The binder covered a mostly β-stranded surface of the single-stranded DNA-binding protein from Acidisarcina polymorpha, where aromatic and aliphatic side chains lay among charged ones. The binder itself was a 64-residue miniprotein with two helices and two short strands.

Target sequence: MHSFKNNAHLEGNLGKDAEIKTVNNQQVVNFSIAVHEKWEKNGSTHQRTDWFNIEVWGPMTKFAATLKKGDPVIVEGKLIPRRYKVDEVDHFALSIRANSLRKIDYNQPAVIDEPDDAAPDAEDAPF

Starting binder: DEYEEVELLGAAMRYMRAQLRAAGNNEDYPFRQPDGAIYSYATYLRLKEQVREMYEDYLRERAQ

Co-folded model of the target and the binder:
Amino acid sequence: MHSFKNNAHLEGNLGKDAEIKTVNNQQVVNFSIAVHEKWEKNGSTHQRTDWFNIEVWGPMTKFAATLKKGDPVIVEGKLIPRRYKVDEVDHFALSIRANSLRKIDYNQPAVIDEPDDAAPDAEDAPF
Amino acid sequence: DEYEEVELLGAAMRYMRAQLRAAGNNEDYPFRQPDGAIYSYATYLRLKEQVREMYEDYLRERAQ
């Protein structure tokens, strides 16, 4: 059986407006999100911010292209490792290929559908 | 080929760990990937835990 779980769930804010590119006549949207953590240790509150690169392919690119700096989002997707060489030395990078992408709108619930050319109506969706 | 994907993810995780160890395992020392992602040692530990079950399943199947 070859079914391995590779799924990450991230909540964060875009660091800058989403960028749409065309690669081999296919659209892809890339952006990064800041994921914030808080935890308690010895009575003190600690915080950390980590940045994740997100890539979006296919029908979700229409929605993803509407995302702006600071937008709060929920991303679920697959960890995508890549290998490349610099001066014959292997280097590796990680990104998240989204399979679910939602914008959090505190004034409207998010809608989970992928509308063709309209911005999604927000609906609070606890998955 | 899911086995190759799991092996590549493992290599990427070991690469990240090696970079963080070269920086002295400082929790506040960020590791910048070529894509602009920034990871801390704490991020490495979280990712490791998220994929731990996947790795255990992979190893179990490969041992058969």
């Amino acid at each position: 059986m070859h079914s391995f779980k590779n799924n990450a769930h991230l909540e964060g804010n875009l660091g800058k407006d989403a960028e749409i590119k065309t690669v081999n006549n296919q659209q892809v949207v890339n952006f990064s999100i800041a994921v914030h953590e808080k935890w308690e240790k010895n009575g003190s509150t600690h915080q950390r911010t980590d940045w994740f690169n997100i890539e979006v392919w296919g029908p979700m690119t229409k929605f993803a292209a509407t995302l702006k700096k600071g937008d709060p989002v929920i991303v679920e997707g697959k960890l995508i490792p890549r290998r490349y060489k610099v001066d014959e030395v292997d280097h590796f990078a990680l990104s998240i290929r989204a399979n679910s992408l939602r914008k959090i709108d505190y004034n409207q619930p998010a809608v989970i559908d992928e509308p063709d050319d309209a911005a999604p109506d927000a609906e609070d969706a606890p998955f | 080929d899911e086995y190759e994907e799991v092996e590549l993810l493992g290599a990427a995780m070991r690469y990240m760990r090696a970079q963080l160890r070269a920086a002295g395992n400082n929790e506040d020392y960020p590791f910048r990937q070529p894509d602009g992602a920034i990871y801390s040692y704490a991020t490495y530990l979280r990712l490791k835990e998220q994929v731990r079950e996947m790795y255990e399943d992979y190893l179990r199947e490969r041992a058969q």

All structures and binding effects described here were predicted by computation, and none was measured. Each mutant was made from, and compared with, the best binder so far, called the template. Residues belong to the binder unless assigned to the target.

## Mutant 1

Glu5Asp/Leu9Ala/Ile38Gln weakened predicted binding. In the template, Glu5 formed a salt bridge with target Lys78, Leu9 lay against target Pro81, and Ile38 met target Trp51 through packing and a backbone hydrogen bond. The mutant could not be placed reliably, leaving its contacts unknown.

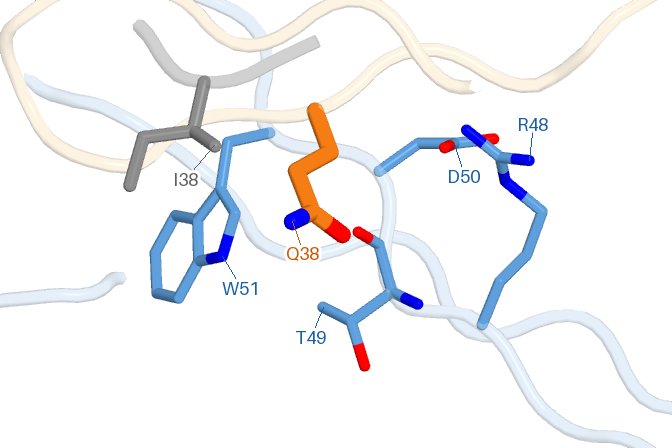
Ile38Gln near target Arg48, Thr49, Asp50 and Trp51, with the old side chain gray, the new one orange and target residues blue. Only one of the repeated predictions is pictured each time, with dashes for its possible hydrogen bonds; the description keeps to bonds found in a majority of the models.

## Mutant 2

Leu9Ala/Ile38Gln also gave weaker predicted binding, again without a dependable pose. Keeping Glu5 was therefore not enough to offset two mutations that each removed nonpolar surface.

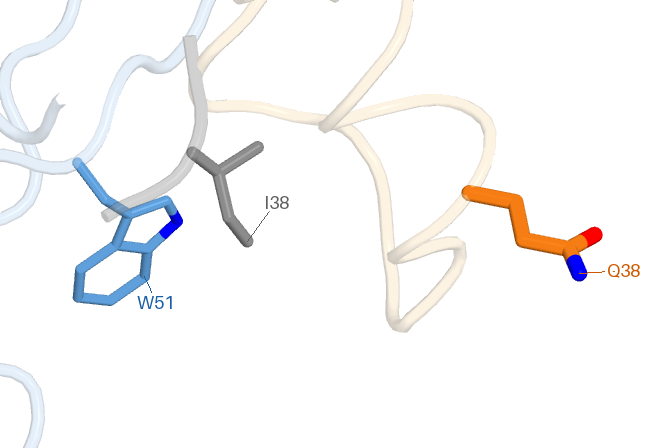
Ile38Gln beside target Trp51, superimposed on the template's pose.

## Mutant 3

With Ala12Phe/Tyr39Met, predicted binding was weaker. Ala12 had rested against target Phe92 and Leu94, and Tyr39 against target Phe52 and Leu94. No reliable complex emerged, but crowding at position 12 and loss of the ring at 39 were both plausible causes.

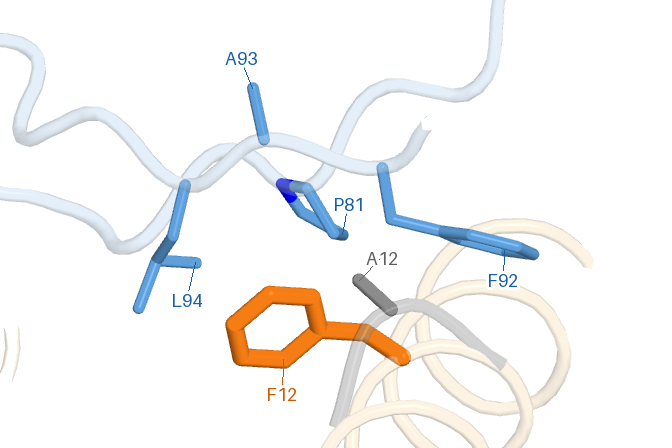
Ala12Phe among target Pro81, Phe92, Ala93 and Leu94.

## Mutant 4

Leu8Val/Glu27Trp was predicted to bind more weakly, and its placement was uncertain. Leu8 had contacted target Pro81, Arg83 and Phe92, while the Glu27 backbone had hydrogen-bonded to target Arg48. Valine may have been too short, or tryptophan too bulky for the loop.

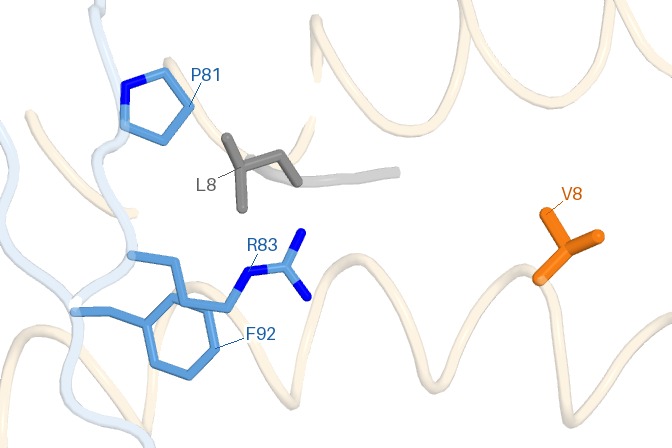
Leu8Val on the template's pose, with target Pro81, Arg83 and Phe92.

## Mutant 5

Gln33Pro/Pro34Gly weakened predicted binding and left no trustworthy pose. Gln33 had touched target Ala93 and hydrogen-bonded to the backbone of target Leu94, while Pro34 had met target Tyr84. A proline in the strand followed by a flexible glycine may have distorted this segment.

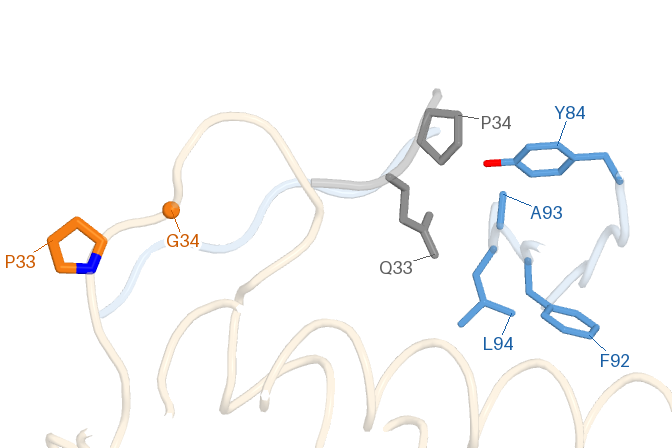
Gln33Pro/Pro34Gly on the template's pose, with target Tyr84, Phe92, Ala93 and Leu94.

## Mutant 6

Predicted binding was weaker for Met16Glu/Val51Ile. Met16 had only grazed target Leu94, as had Val51 target Leu79, and the mutant lacked a reliable pose, so the contacts explained little. A charge near the target's leucine may have been costly.

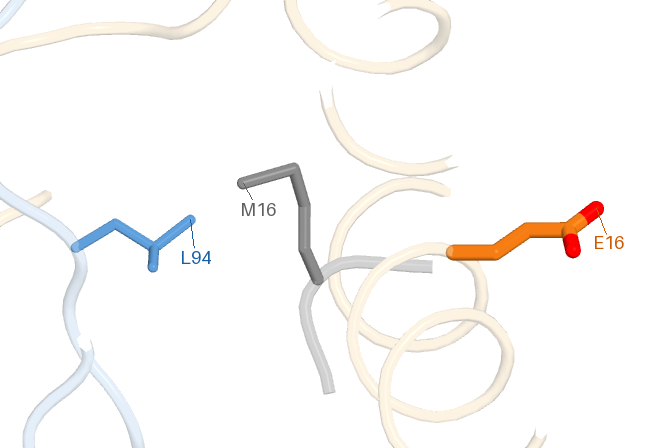
Met16Glu beside target Leu94, superimposed on the template's pose.

## Mutant 7

Glu5Asp/Leu9Ala/Gln33Met made predicted binding far stronger, and this mutant became the template. Asp5 gave up the salt bridge to target Lys78 and only brushed target Pro81, which Ala9 still contacted. Met33 lost glutamine's hydrogen bond and lightly touched target Phe92. The binder shifted, bringing Asp35 against target Ala93 while parting Val6 and Met54 from target Phe4, and Pro34 from target Tyr84.

These changes were mostly losses and did not readily explain the gain, which may have reflected a better overall fit. Since mutant 1 shared the first two mutations, Ile38Gln was its likely liability, although Met33 could have compensated here.

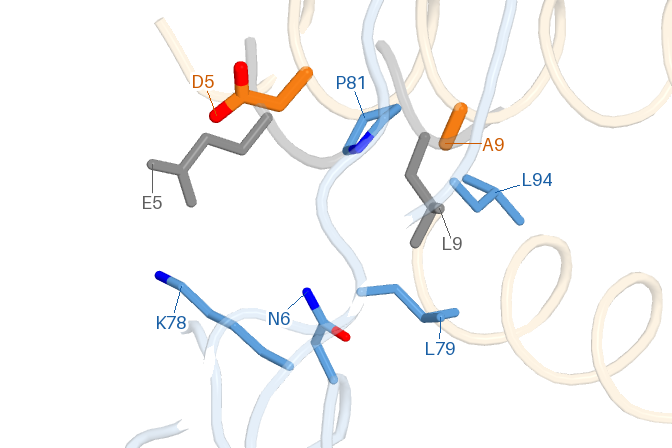
Glu5Asp/Leu9Ala with target Asn6, Lys78, Leu79, Pro81 and Leu94.

## Mutant 8

Ala42Glu/Gln50Ile strengthened predicted binding and was carried forward. Whereas Ala42 had no steady partner, Glu42 formed a salt bridge with target Arg48. Ile50 gave up glutamine's hydrogen bond to the backbone of target Asn7 and packed against target Asn6 and Leu79. Elsewhere, Pro34 regained target Tyr84, and Tyr39 hydrogen-bonded to the backbone of target Leu94. Charge pairing, nonpolar packing or both could have helped.

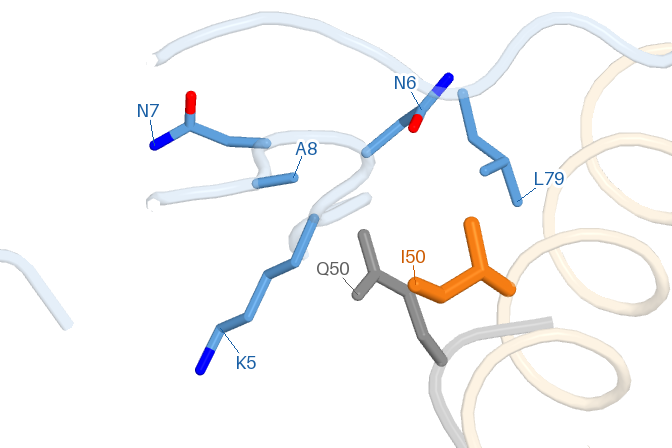
Gln50Ile with target Lys5, Asn6, Asn7, Ala8 and Leu79.

## Mutant 9

Met16Tyr/Pro34Ala/Glu42Asn gave far weaker predicted binding and no dependable complex. In the template, Met16 lay on target Leu94, Pro34 nestled among target Tyr84, His91, Phe92 and Ala93, and Glu42 paired with target Arg48. The effects of added bulk, a looser loop and a lost charge could not be separated.

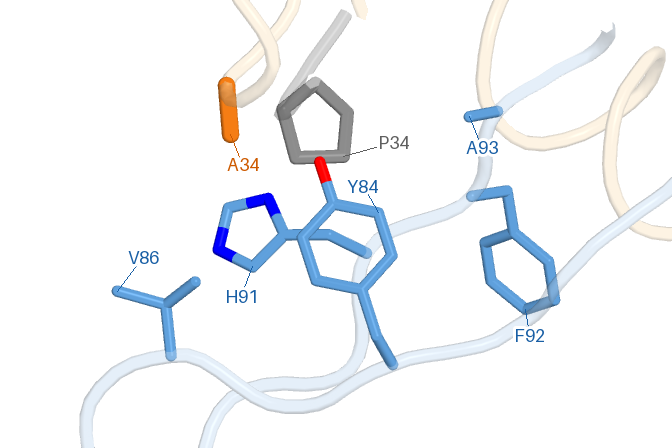
Pro34Ala among target Tyr84, Val86, His91, Phe92 and Ala93.

## Mutant 10

After Ile38Gln/Glu42Ile, predicted binding was much weaker and the pose unresolved. Isoleucine could not keep the salt bridge to target Arg48. Glutamine, being polar and less inclined to form strands, probably suited the pairing with target Trp51 poorly. All three mutants carrying it had fared worse, though none carried it alone.

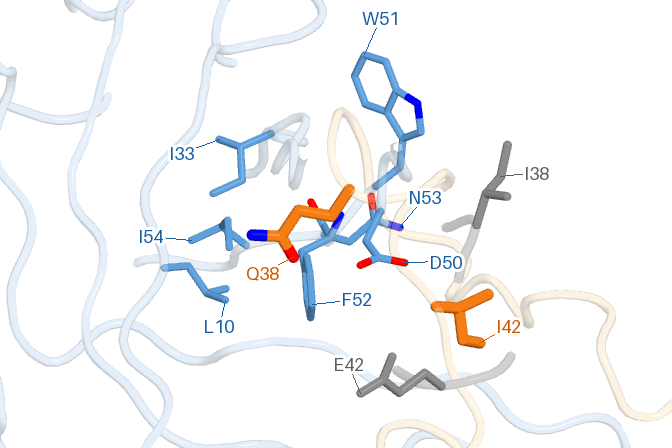
Ile38Gln/Glu42Ile on the template's pose, with target residues including Asp50, Trp51, Phe52 and Asn53.

## Mutant 11

Tyr44Phe/Glu53Gln produced stronger predicted binding and became the template. Neither aromatic residue at position 44 made steady contact with the target. Glu53 had only skimmed target Lys5, whereas Gln53 lay against target Phe4, and Asp35 gained packing with target Asn53. A neutral amide may have suited the target's aromatic ring better than a carboxylate, but an indirect contribution from Phe44 remained possible.

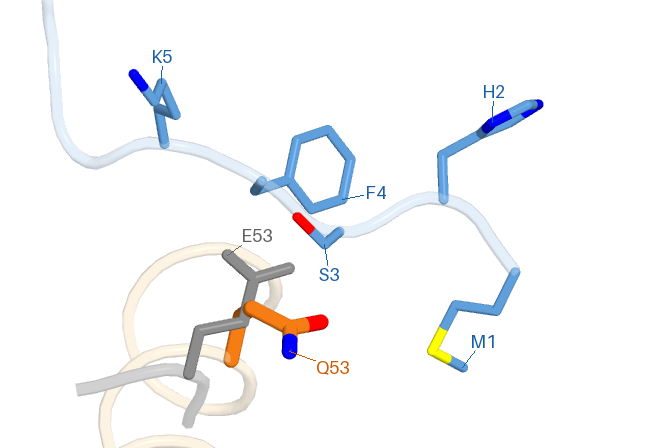
Glu53Gln beside target Met1, His2, Ser3, Phe4 and Lys5.

## Mutant 12

Tyr15Asp/Met33Gly/Thr43Pro greatly weakened predicted binding, leaving no credible placement. Tyr15 had hydrogen-bonded to target His91 and packed against it and target Phe92. Met33 had covered target Ala93, and Thr43 had hydrogen-bonded to target Arg48 and Asp50. Beyond the loss of these side chains, proline may have disrupted the second helix.

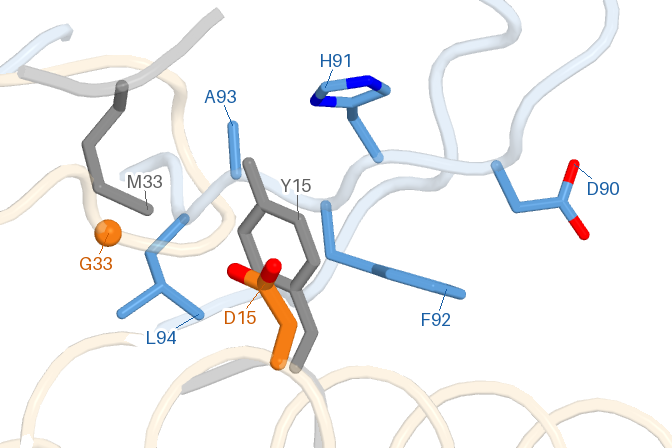
Tyr15Asp/Met33Gly on the template's pose, with target Asp90 through Leu94.

## Mutant 13

For Ile38Tyr/Ser40Asn, predicted binding was far weaker. Tyr38 lost both the packing and the backbone hydrogen bond with target Trp51, and scarcely reached target Asp50. Ser40 had touched target Arg48 and hydrogen-bonded to target Asp50 through backbone and side chain, but Asn40 had no stable partner. The hydrogen bond from Tyr15 to target His91 also disappeared, as did Asp35's packing and backbone hydrogen bond with target Asn53. The larger residues may thus have unseated the strand and its surroundings.

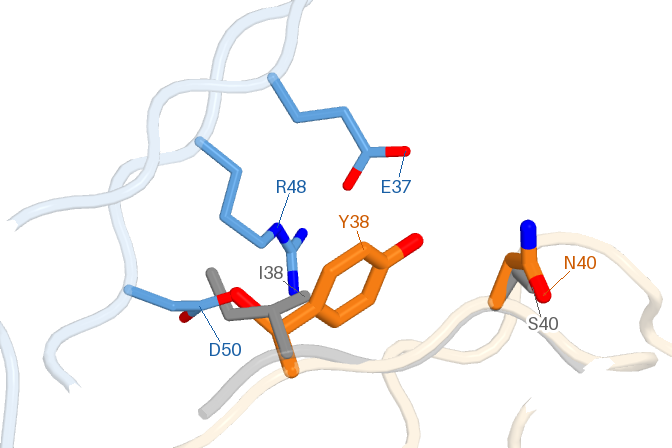
Ile38Tyr/Ser40Asn with target Glu37, Arg48 and Asp50, the template superimposed on the mutant's pose.

## Mutant 14

Ala11Lys/Met33Gln was predicted to bind much more weakly, with no reliable pose. Ala11 had sat against target Phe92, and Met33 against target Ala93. Lysine may have been too long and charged for that site, but the return to Gln33 could also have undone some of mutant 7's gain.

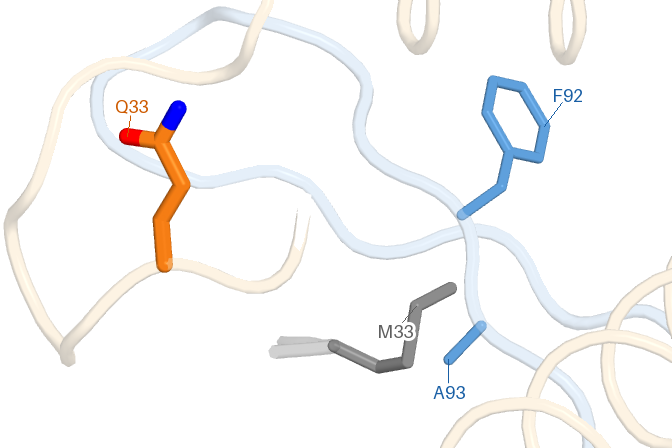
Met33Gln on the template's pose, with target Phe92 and Ala93.

## Mutant 15

Leu8Asp/Thr43Asp left predicted binding far weaker and the complex poorly defined. Leu8 had packed against target Pro81 and Phe92, while Thr43 had hydrogen-bonded to target Arg48 and Asp50. One new carboxylate would have faced nonpolar surface and the other a like charge, both probably unfavorable.

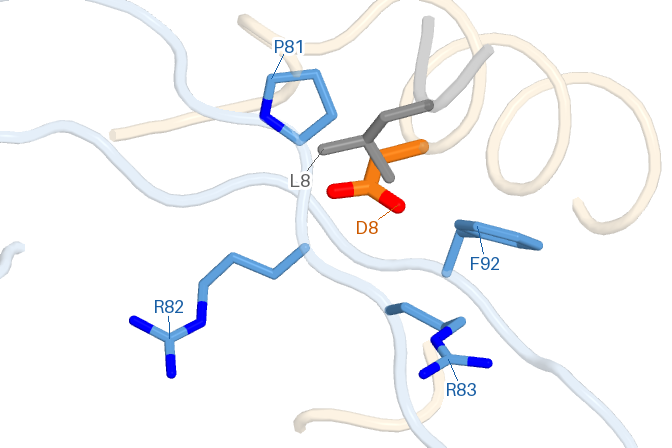
Leu8Asp on the template's pose, with target Pro81, Arg82, Arg83 and Phe92.

## Mutant 16

Pro34Val/Asp35Asn/Gln53Arg resulted in much weaker predicted binding. Pro34 had fitted the patch around target Tyr84 and Phe92, Asp35 had hydrogen-bonded to target Asn53, and Gln53 had touched target Phe4. Without a dependable pose, a reshaped loop could not be distinguished from a poorly tolerated arginine.

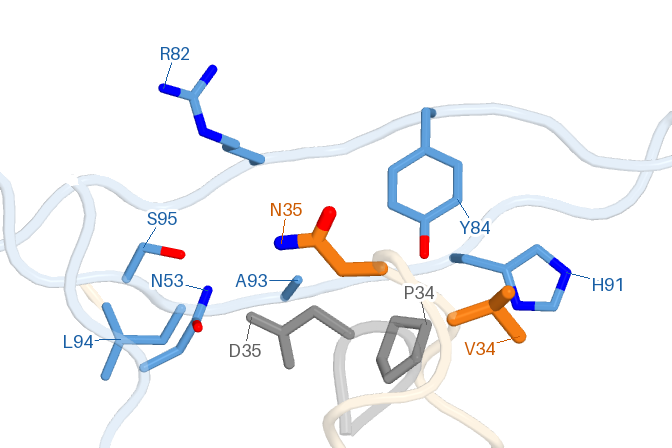
Pro34Val/Asp35Asn with target residues including Asn53, Arg82, Tyr84, His91 and Ala93.

## Interface requirements

The best design was mutant 11, which carried Glu5Asp/Leu9Ala/Gln33Met/Ala42Glu/Tyr44Phe/Gln50Ile/Glu53Gln. Its interface was confidently modelled, and its predicted binding was far stronger than the starting binder's.

Final sequence: DEYEDVELAGAAMRYMRAQLRAAGNNEDYPFRMPDGAIYSYETFLRLKEIVRQMYEDYLRERAQ

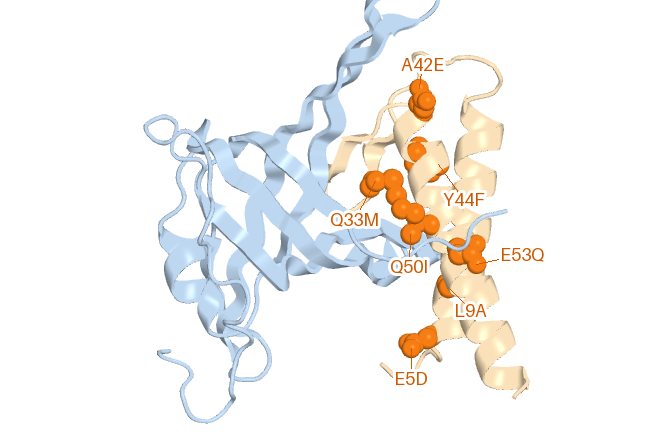
The final complex, with the target pale blue, the binder pale orange and side chains that differ from the start as orange spheres.

The predictions favored nonpolar cover around target Phe92, supplied by Leu8, small alanines at 11 and 12, aromatic Tyr15 and rigid Pro34, with Met33 on neighboring target Ala93. Met16, Tyr39, Leu47, Ile50, Val51 and Met54 covered the hydrophobic surface of target Phe52, Leu79 and Leu94, while neutral Gln53 met target Phe4.

They also favored a strand paired with target Trp51 through β-branched Ile38, flanked by polar contacts: Asp35 with target Asn53, the small hydroxyl residues Ser40 and Thr43 with target Asp50, and Arg46 with target Glu37. Glu42 was retained, although its salt bridge was not among the final contacts.

The predictions argued against charges at positions 8, 11, 15 and 16, bulk at 12, glutamine or tyrosine at 38, proline or aspartate at 43, and replacement of Pro34. Because every mutant combined mutations, these preferences remained inferences from groups of changes.